The target is bacterial 5-hydroxyisourate hydrolase.

Target sequence: MKKFFAFVLVLFFSAAISAQKKELYQLSSHILDITTGKPAPDVVIRLEQLSENNTWSLVSRKTTDANGRVGDFLPYGEIRHQGTYKLVFETAPYFKRQQRDSFYPWIEVVFAISDNQHYHVPITVSPFGYATYKGN

Starting minibinder sequence: SNAGMTPEQLREYIRLVERAIRLTQRKIARAQRRIENGDDPEQARRELAQSLDSLEFLQDVLPHLQAELAQ

A model of the two together, with the target as the first chain:
């Protein structure tokens, strides 16, 4: 009974931490390597915004945690974040560390933020393919 | 979209996702047995939590890919 209760508490605690980040930050991402079924840790993700002169400006540069996540893009505040953005996933060094070559030098995903709701932009990757979608 | 995959490439990518789900389910079952048996249980709990998180992701992405294939 104590082992089962402690297990349930750990899962509940992790979900509560994730929900709290959604209240503080408007954008999150997650990388899963589908060839291993494991997250991709220590991957650099750049967030860039399209400026009025059609150039990309760096907003922030972060690395994925042990679970392949970045949860702290675009802090909520008085500044609104509506605009055109891209995430640049620097996946090639990740594959190189695993002695695997990737077709992609990096992967870019362009999207728009059009309201004040939270956005989740995850990606699944292999050395020769990727898939992304608007998550939850 | 998903990098302009042909329907056949998308079907193969879906098969990879389905395989990853099965692998992750086996990892979950193994981690649960290790916890029950006291076999390095703190490491096994960390592996369980990571595998549950990965499974949730895989189960969320799969219907999006299937919907794209059906277009």
């Amino acid at each position: 009974m104590k082992k089962f209760f402690a297990f349930v508490l750990v899962l509940f605690f992790s979900a509560a931490i994730s929900a709290q980040k959604k209240e503080l930050y408007q954008l999150s991402s997650h990388i899963l390597d589908i060839t291993t079924g494991k997250p991709a840790p220590d991957v650099v993700i750049r967030l860039e915004q399209l400026s009025e002169n059609n150039t990309w400006s760096l907003v922030s540069r972060k690395t994925t945690d042990a679970n392949g996540r970045v949860g702290d893009f675009l802090p909520y505040g008085e500044i609104r974040h509506q605009g055109t953005y891209k995430l640049v996933f620097e996946t090639a060094p990740y594959f190189k560390r695993q002695q695997r070559d990737s077709f992609y030098p990096w992967i870019e995903v362009v999207f728009a933020i059009s309201d004040n709701q939270h956005y989740h932009v995850p990606i699944t990757v292999s050395p020769f393919g990727y898939a992304t979608y608007k998550g939850n | 979209s998903n990098a302009g995959m042909t329907p056949e490439q998308l079907r193969e990518y879906i098969r990879l996702v389905e395989r990853a789900i099965r692998l992750t389910q086996r990892k979950i079952a193994r981690a649960q047995r290790r916890i029950e048996n006291g076999d390095d249980p703190e490491q096994a709990r960390r592996e369980l939590a990571q595998s549950l998180d990965s499974l949730e992701f895989l189960q969320d992405v799969l219907p999006h890919l299937q919907a794209e294939l059906a277009q």

All structures and changes in binding described here are computational predictions, and none has been confirmed by measurement.

The first mutant carries Val61Tyr, in the binder's second helix, and is computed to bind far more weakly than the starting design. Val61 rests against target Thr124 and Tyr133, whereas the mutant cannot be placed reliably on the target. The site probably lacks room for an aromatic ring, and the starting design stands.

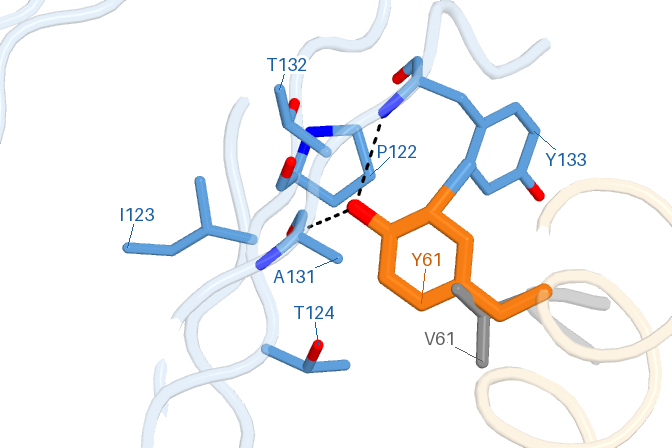
Val61Tyr near target Thr124, Ala131 and Tyr133, with the old side chain gray, the new one orange and target residues blue. Each close-up shows one of several predicted models, with close polar atoms joined by dashes; a bond that most other predictions lack is treated as absent in the text.

The next mutant combines Arg30Glu and Val61Gln, and the predicted effect on affinity is beneficial. Position 30, in the first helix, makes no lasting target contact with either side chain. Gln61 keeps valine's contacts and adds hydrogen bonds to target Thr124 and the backbone of target Ala131. A polar side chain may suit this site better, although the mutations are not tested separately. Both are carried forward in the best design so far.

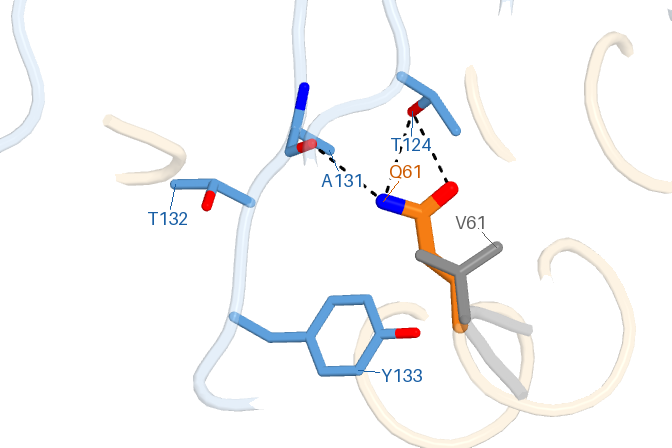
Val61Gln beside target Thr124, Ala131, Thr132 and Tyr133.

The Leu52Gln mutant and the best design so far are predicted to bind about equally well. Leu52, in the second helix, lies against target Phe7 and Leu11, which glutamine only grazes. Meanwhile, binder Tyr13 gains a hydrogen bond to the backbone of target Ala131. Either the hydrophobic contact contributes little or the new bond offsets its loss. Leucine stays.

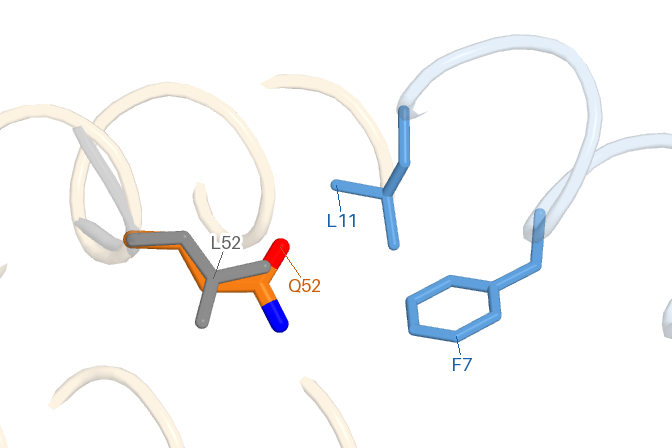
Leu52Gln beside target Phe7 and Leu11.

With Pro63Ala, predicted affinity goes up. Neither residue makes sustained contact with the target, and a hydrogen bond from the backbone of binder Glu36 to target Lys3 disappears, so the contacts do not explain the gain. Proline lacks the amide hydrogen needed for helical hydrogen bonding, and alanine may make the second helix more regular. This mutant becomes the best design so far.

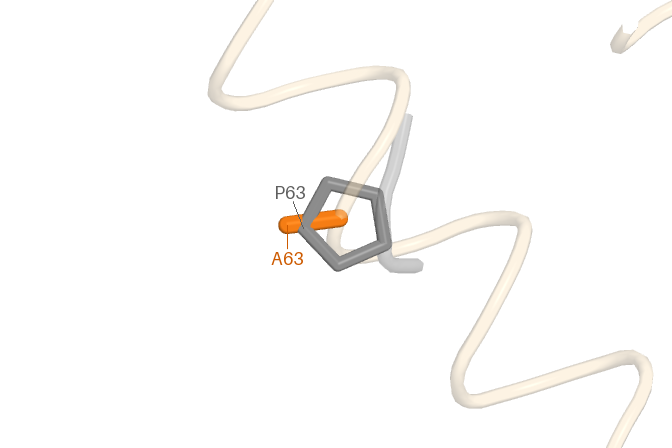
Pro63Ala, with no target residue close enough to be drawn.

Leu10Lys is modelled as having essentially no effect on binding. This first-helix position engages the target neither before nor after the mutation, which may be why it tolerates a charge. The mutation is not kept.

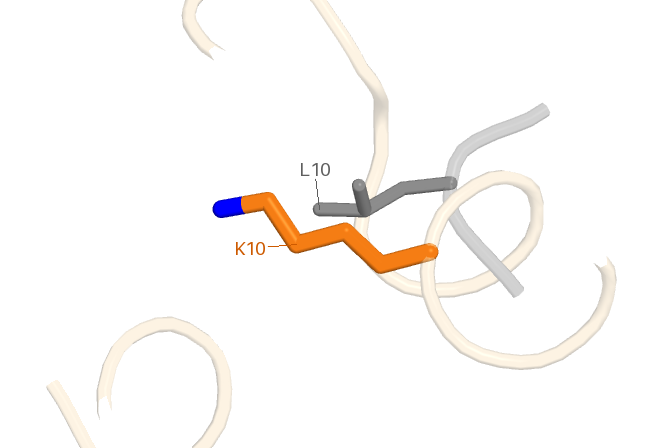
Leu10Lys, with no target residue within drawing distance.

Under Asn2His, Arg22Glu, Gln61Val and Gln66Leu together, the interface is expected to become far weaker. Asn2, in the binder's N-terminal loop, touches target Ala131 and hydrogen-bonds to the backbone of target Thr132; histidine merely leans on that threonine. Returning to Val61 gives up the hydrogen bond to target Thr124 and the contact with Ala131. Binder positions 22 and 66 stay out of the interface. The losses at positions 2 and 61 are plausible causes, but their shares are unknown, and the set is discarded.

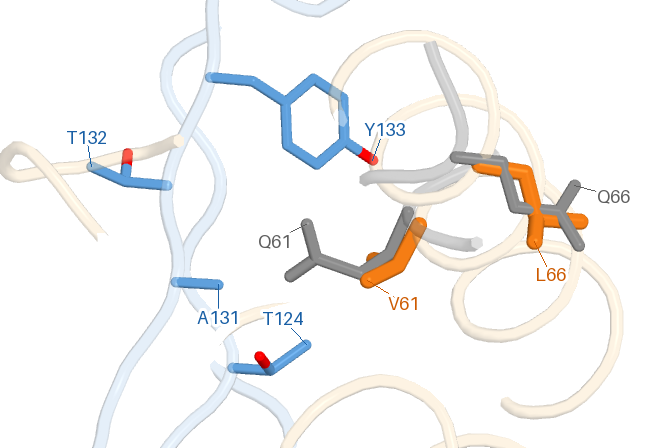
Gln61Val and Gln66Leu, shown with target Thr124, Ala131, Thr132 and Tyr133.

For Arg19Asn with Asp53Glu, the computation gives weaker binding. In the first helix, Arg19 reaches the backbone of target Thr35 with a hydrogen bond that the shorter asparagine does not make. In the second, Glu53 preserves aspartate's salt bridge to target Arg69. The cost could come from the missing bond or from fitting in a longer acid. Neither mutation is retained.

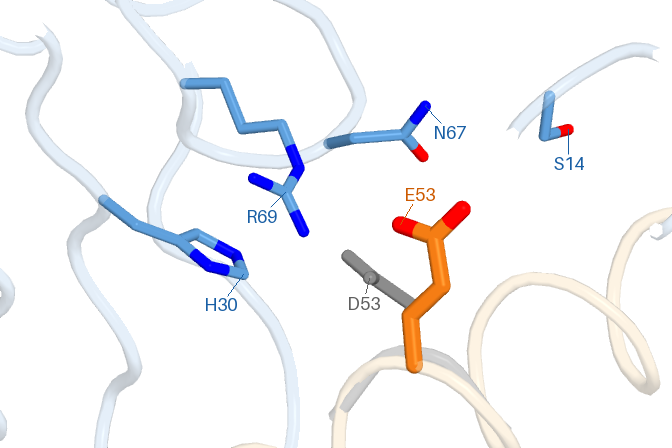
Asp53Glu near target His30, Asn67 and Arg69.

Glu8Ala, Glu12Arg, Leu16Gly and Lys27Asp, all in the first helix, together have a beneficial effect on predicted affinity. Binder positions 8 and 12 have no persistent target partner, and position 16 only brushes target Ile34 before and after. Lys27 hydrogen-bonds to the backbone of target Thr36 but lies against the like-charged target Lys38, with which Asp27 instead forms a salt bridge.

Elsewhere, binder Tyr13 gains contact with target Ile34, binder Phe57 with target Ile31, and binder Gln50 hydrogen-bonds to target Asn67, while binder Leu52 leaves target Phe7. Turning repulsion into attraction is an appealing explanation, though no mutant isolates it. All four mutations enter the best design so far.

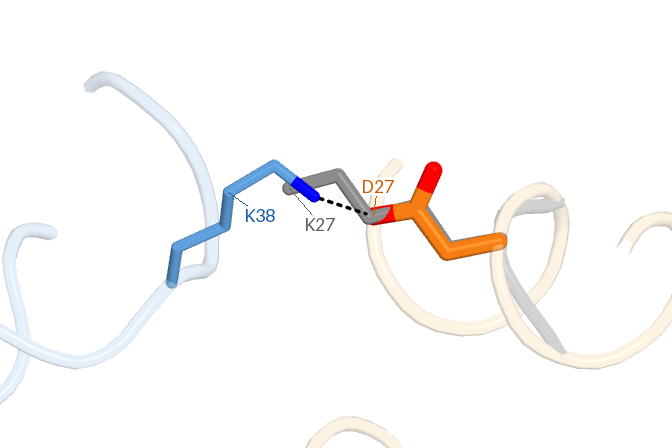
Lys27Asp beside target Lys38, with the old binder laid onto the new pose.

Compared with the best design so far, the Gln61Phe mutant is predicted to bind far more weakly. Phenylalanine still touches target Thr124, Ala131 and Tyr133, but its ring cannot hydrogen-bond to the threonine. Binder Tyr13 also loses its contacts with target Ile34 and Gly129 and its bond to the backbone of target Thr124. As with tyrosine at position 61, the ring seems too bulky, here disturbing a neighbor on the same patch. Gln61 stays.

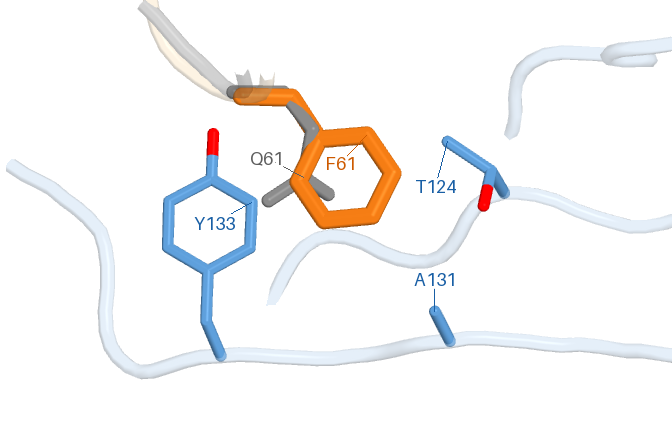
Gln61Phe near target Thr124, Ala131 and Tyr133, with the old binder laid onto the new pose.

Asn2Trp sends predicted affinity down. Tryptophan finds no stable hold on the target, giving up asparagine's contact with target Ala131 and its hydrogen bond to the backbone of target Thr132. A small amide appears to suit the edge of this strand better than a large ring, and Asn2 is retained.

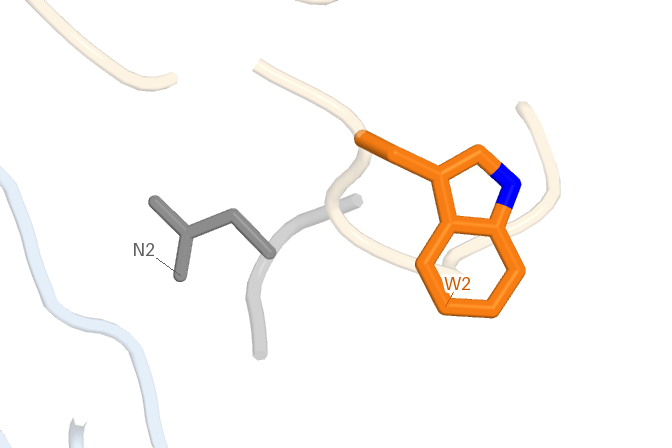
Asn2Trp, with the old binder laid onto the new pose and no target residue near enough to be drawn.

The combination of Gly16Phe, Val17Phe, Asp27Gln and Ser54Ile is modelled as highly unfavorable for binding. Beforehand, binder Gly16 and Val17 skim target Ile34, and binder Ser54 lightly meets target Leu32, Gly37, Lys38 and Pro39. The mutant has no dependable placement, so its contacts cannot be read. Larger side chains may crowd these close approaches, and neutral Gln27 cannot form the salt bridge to target Lys38. None is kept.

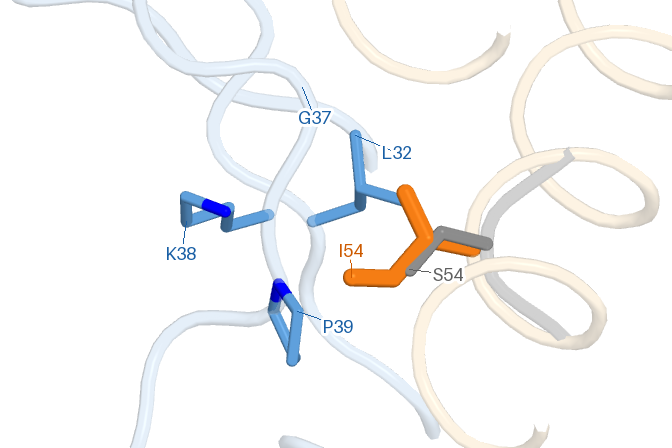
Ser54Ile near target Leu32, Gly37, Lys38 and Pro39, with the mutant laid onto the earlier design's pose.

Under Gly16Thr, Ala20His, Asp27Glu and Asp53Glu, the interface is expected to weaken greatly, and no binding arrangement emerges with confidence. Binder Ala20 ordinarily sits against target Ile34, one helical turn from Gly16, so added bulk at these positions may push the helix away. Both glutamates preserve charge but alter the reach toward target Lys38 and Arg69. These possibilities cannot be separated, and the mutant is set aside.

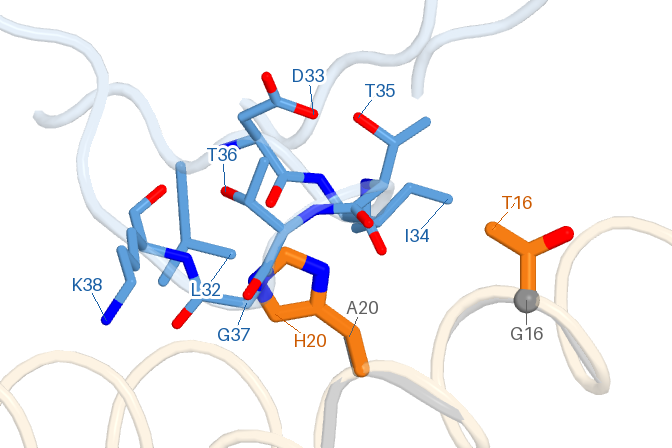
Ala20His and Gly16Thr along target Leu32 to Lys38, with the mutant laid onto the earlier design's pose.

Computed binding is far weaker for Ala20Ile, Gln50Arg, Asp53Ser and His64Phe together. The binder sits differently, with Ile20 against target Leu32, Ile34 and Gly37. Gln50 originally touches target Pro39 and hydrogen-bonds to target Asn67 and the Ala66 backbone. Arginine instead meets target His120 and Asn136, bringing its positive charge near target Arg69. Ser53 trades the salt bridge with that arginine for a hydrogen bond to target Asn136, and Phe64 loses histidine's contact with target Tyr133. Poorer charge matching may contribute to the shift, and the mutations are dropped.

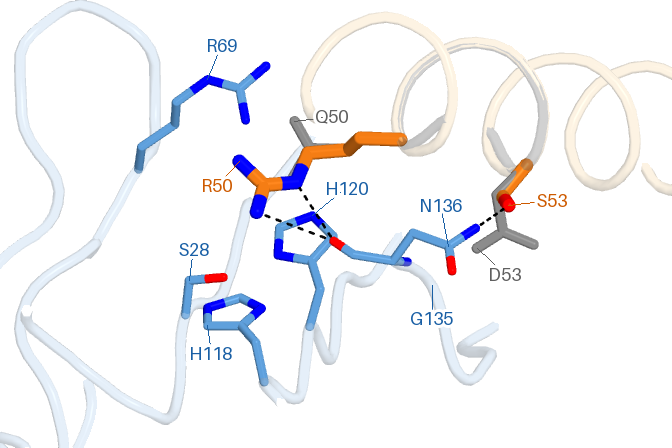
Gln50Arg and Asp53Ser near target Arg69, His120 and Asn136, with the old binder laid onto the new pose.

The predicted effect of Tyr13Trp, Val17Trp, Thr24Gln and Gln61Leu on affinity is severely detrimental. In the best design so far, Tyr13 nestles among target Ile34, Gly129, Tyr130 and Ala131, hydrogen-bonding to target Thr124 and the Ala131 backbone, while binder Thr24 bonds to the backbone of target Gly37. The mutant's position on the target is uncertain. The tryptophans may overfill the interface, and the tyrosine hydroxyl and the Gln61 amide are gone, but no single mutation can be blamed. The set is not adopted.

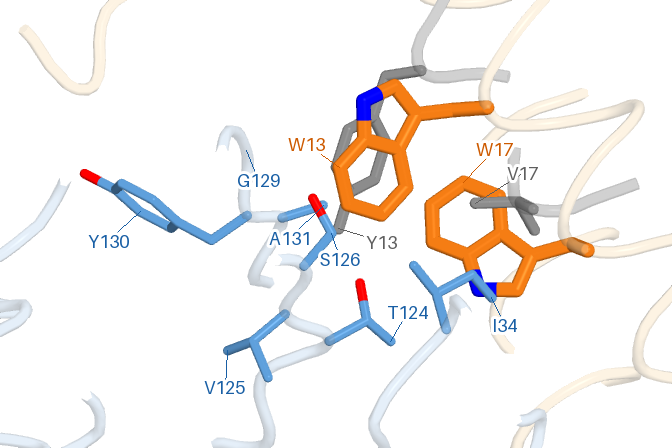
Tyr13Trp and Val17Trp near target Ile34, Thr124, Gly129, Tyr130 and Ala131.

The Gln61Ser mutant is predicted to bind about as well as the best design so far. Serine keeps only the contact with target Tyr133, so glutamine's hydrogen bond to target Thr124 appears dispensable. This refines the earlier results: being polar and avoiding crowding may matter more here than any particular bond. Gln61 is kept.

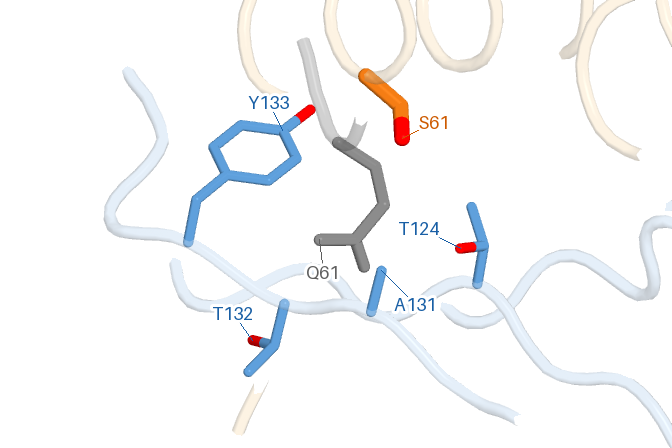
Gln61Ser beside target Thr124, Ala131, Thr132 and Tyr133.

With Leu23Phe, Arg45Ala, Asp53Asn and Gln61Arg, predicted affinity falls sharply. Before the change, binder Leu23 touches target Thr36 and binder Arg45 lies against target Phe7; afterward, no convincing complex is found. Asn53 lacks the charge that pairs with target Arg69, and Arg61, although polar, may be too long for its site. The cause remains unresolved, and none of the mutations goes forward.

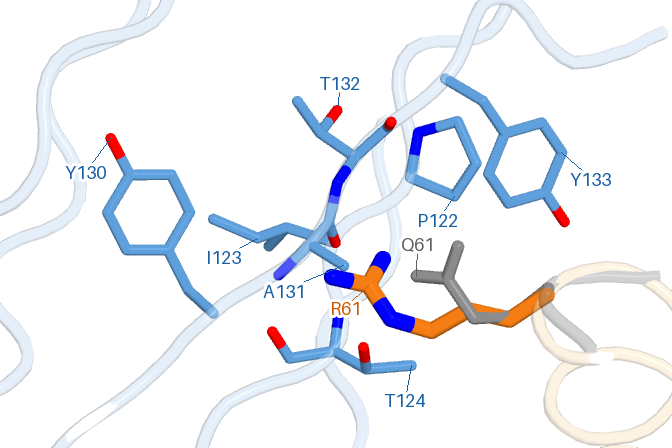
Gln61Arg near target Thr124, Ala131 and Tyr133, with the mutant laid onto the earlier design's pose.

Under Met5Ile and His64Val, the interface is expected to become weaker. Binder position 5 loses a glancing contact with target Tyr130, while Val64, like histidine, still meets target Tyr133. Binder Asn2, though unchanged, loses its hold on target Ala131 and Thr132, suggesting that the N-terminal loop has shifted. The pair is not retained.

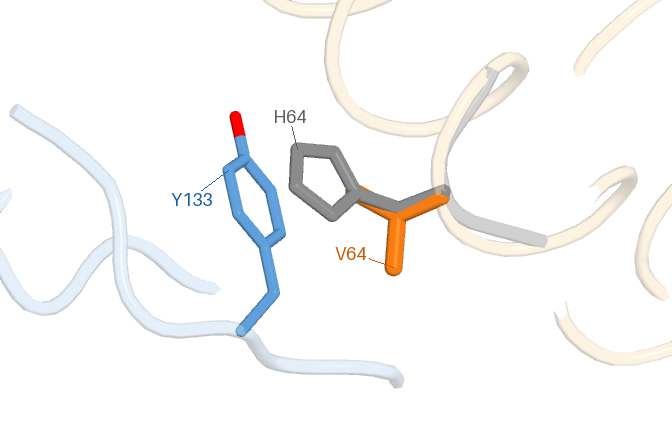
His64Val beside target Tyr133, with the old binder laid onto the new pose.

The best design overall carries Glu8Ala, Glu12Arg, Leu16Gly, Lys27Asp, Arg30Glu, Val61Gln and Pro63Ala. It is predicted to bind far better than the starting design, and its interface is modelled with confidence.

Final sequence: SNAGMTPAQLRRYIRGVERAIRLTQRDIAEAQRRIENGDDPEQARRELAQSLDSLEFLQDQLAHLQAELAQ

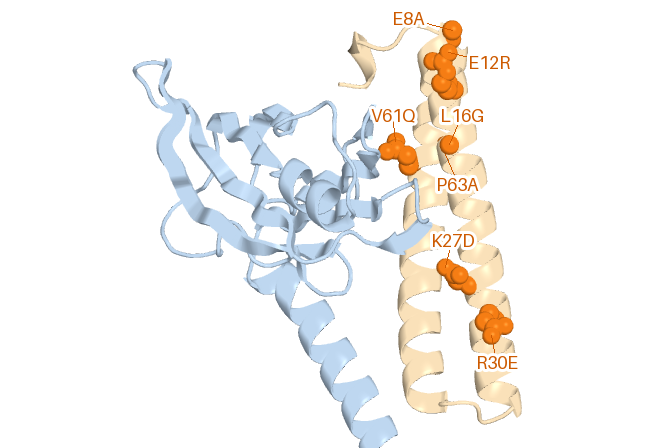
The whole final complex, with the target pale blue, the binder pale orange and side chains that differ from the start as orange spheres.

The predictions favor a binder centered on aromatic residues at positions 13 and 57. Tyr13 combines ring contacts with hydrogen bonds around target Thr124 and Ala131. Phe57, never mutated here, lies across target His30 to Leu32 and Pro122 to Thr124, with binder Leu58 alongside, while binder Asp60 and His64 meet target Tyr133. Around this center, the favored design pairs aspartates at 27 and 53 with target Lys38 and Arg69, and uses Asn2, Thr24 and Gln50 to hydrogen-bond to the target backbone. Position 61 does best with a modest, neutral polar side chain, glutamine or serine, and position 63 with alanine in place of proline.

The predictions argue most directly against aromatic rings at position 61 and tryptophan at position 2. Less certainly, because the evidence comes from combined mutations, they also discourage adding bulk at positions 13, 16, 17, 20 and 54, neutralizing the salt-bridging aspartates, and placing positive charge near target Lys38 or Arg69.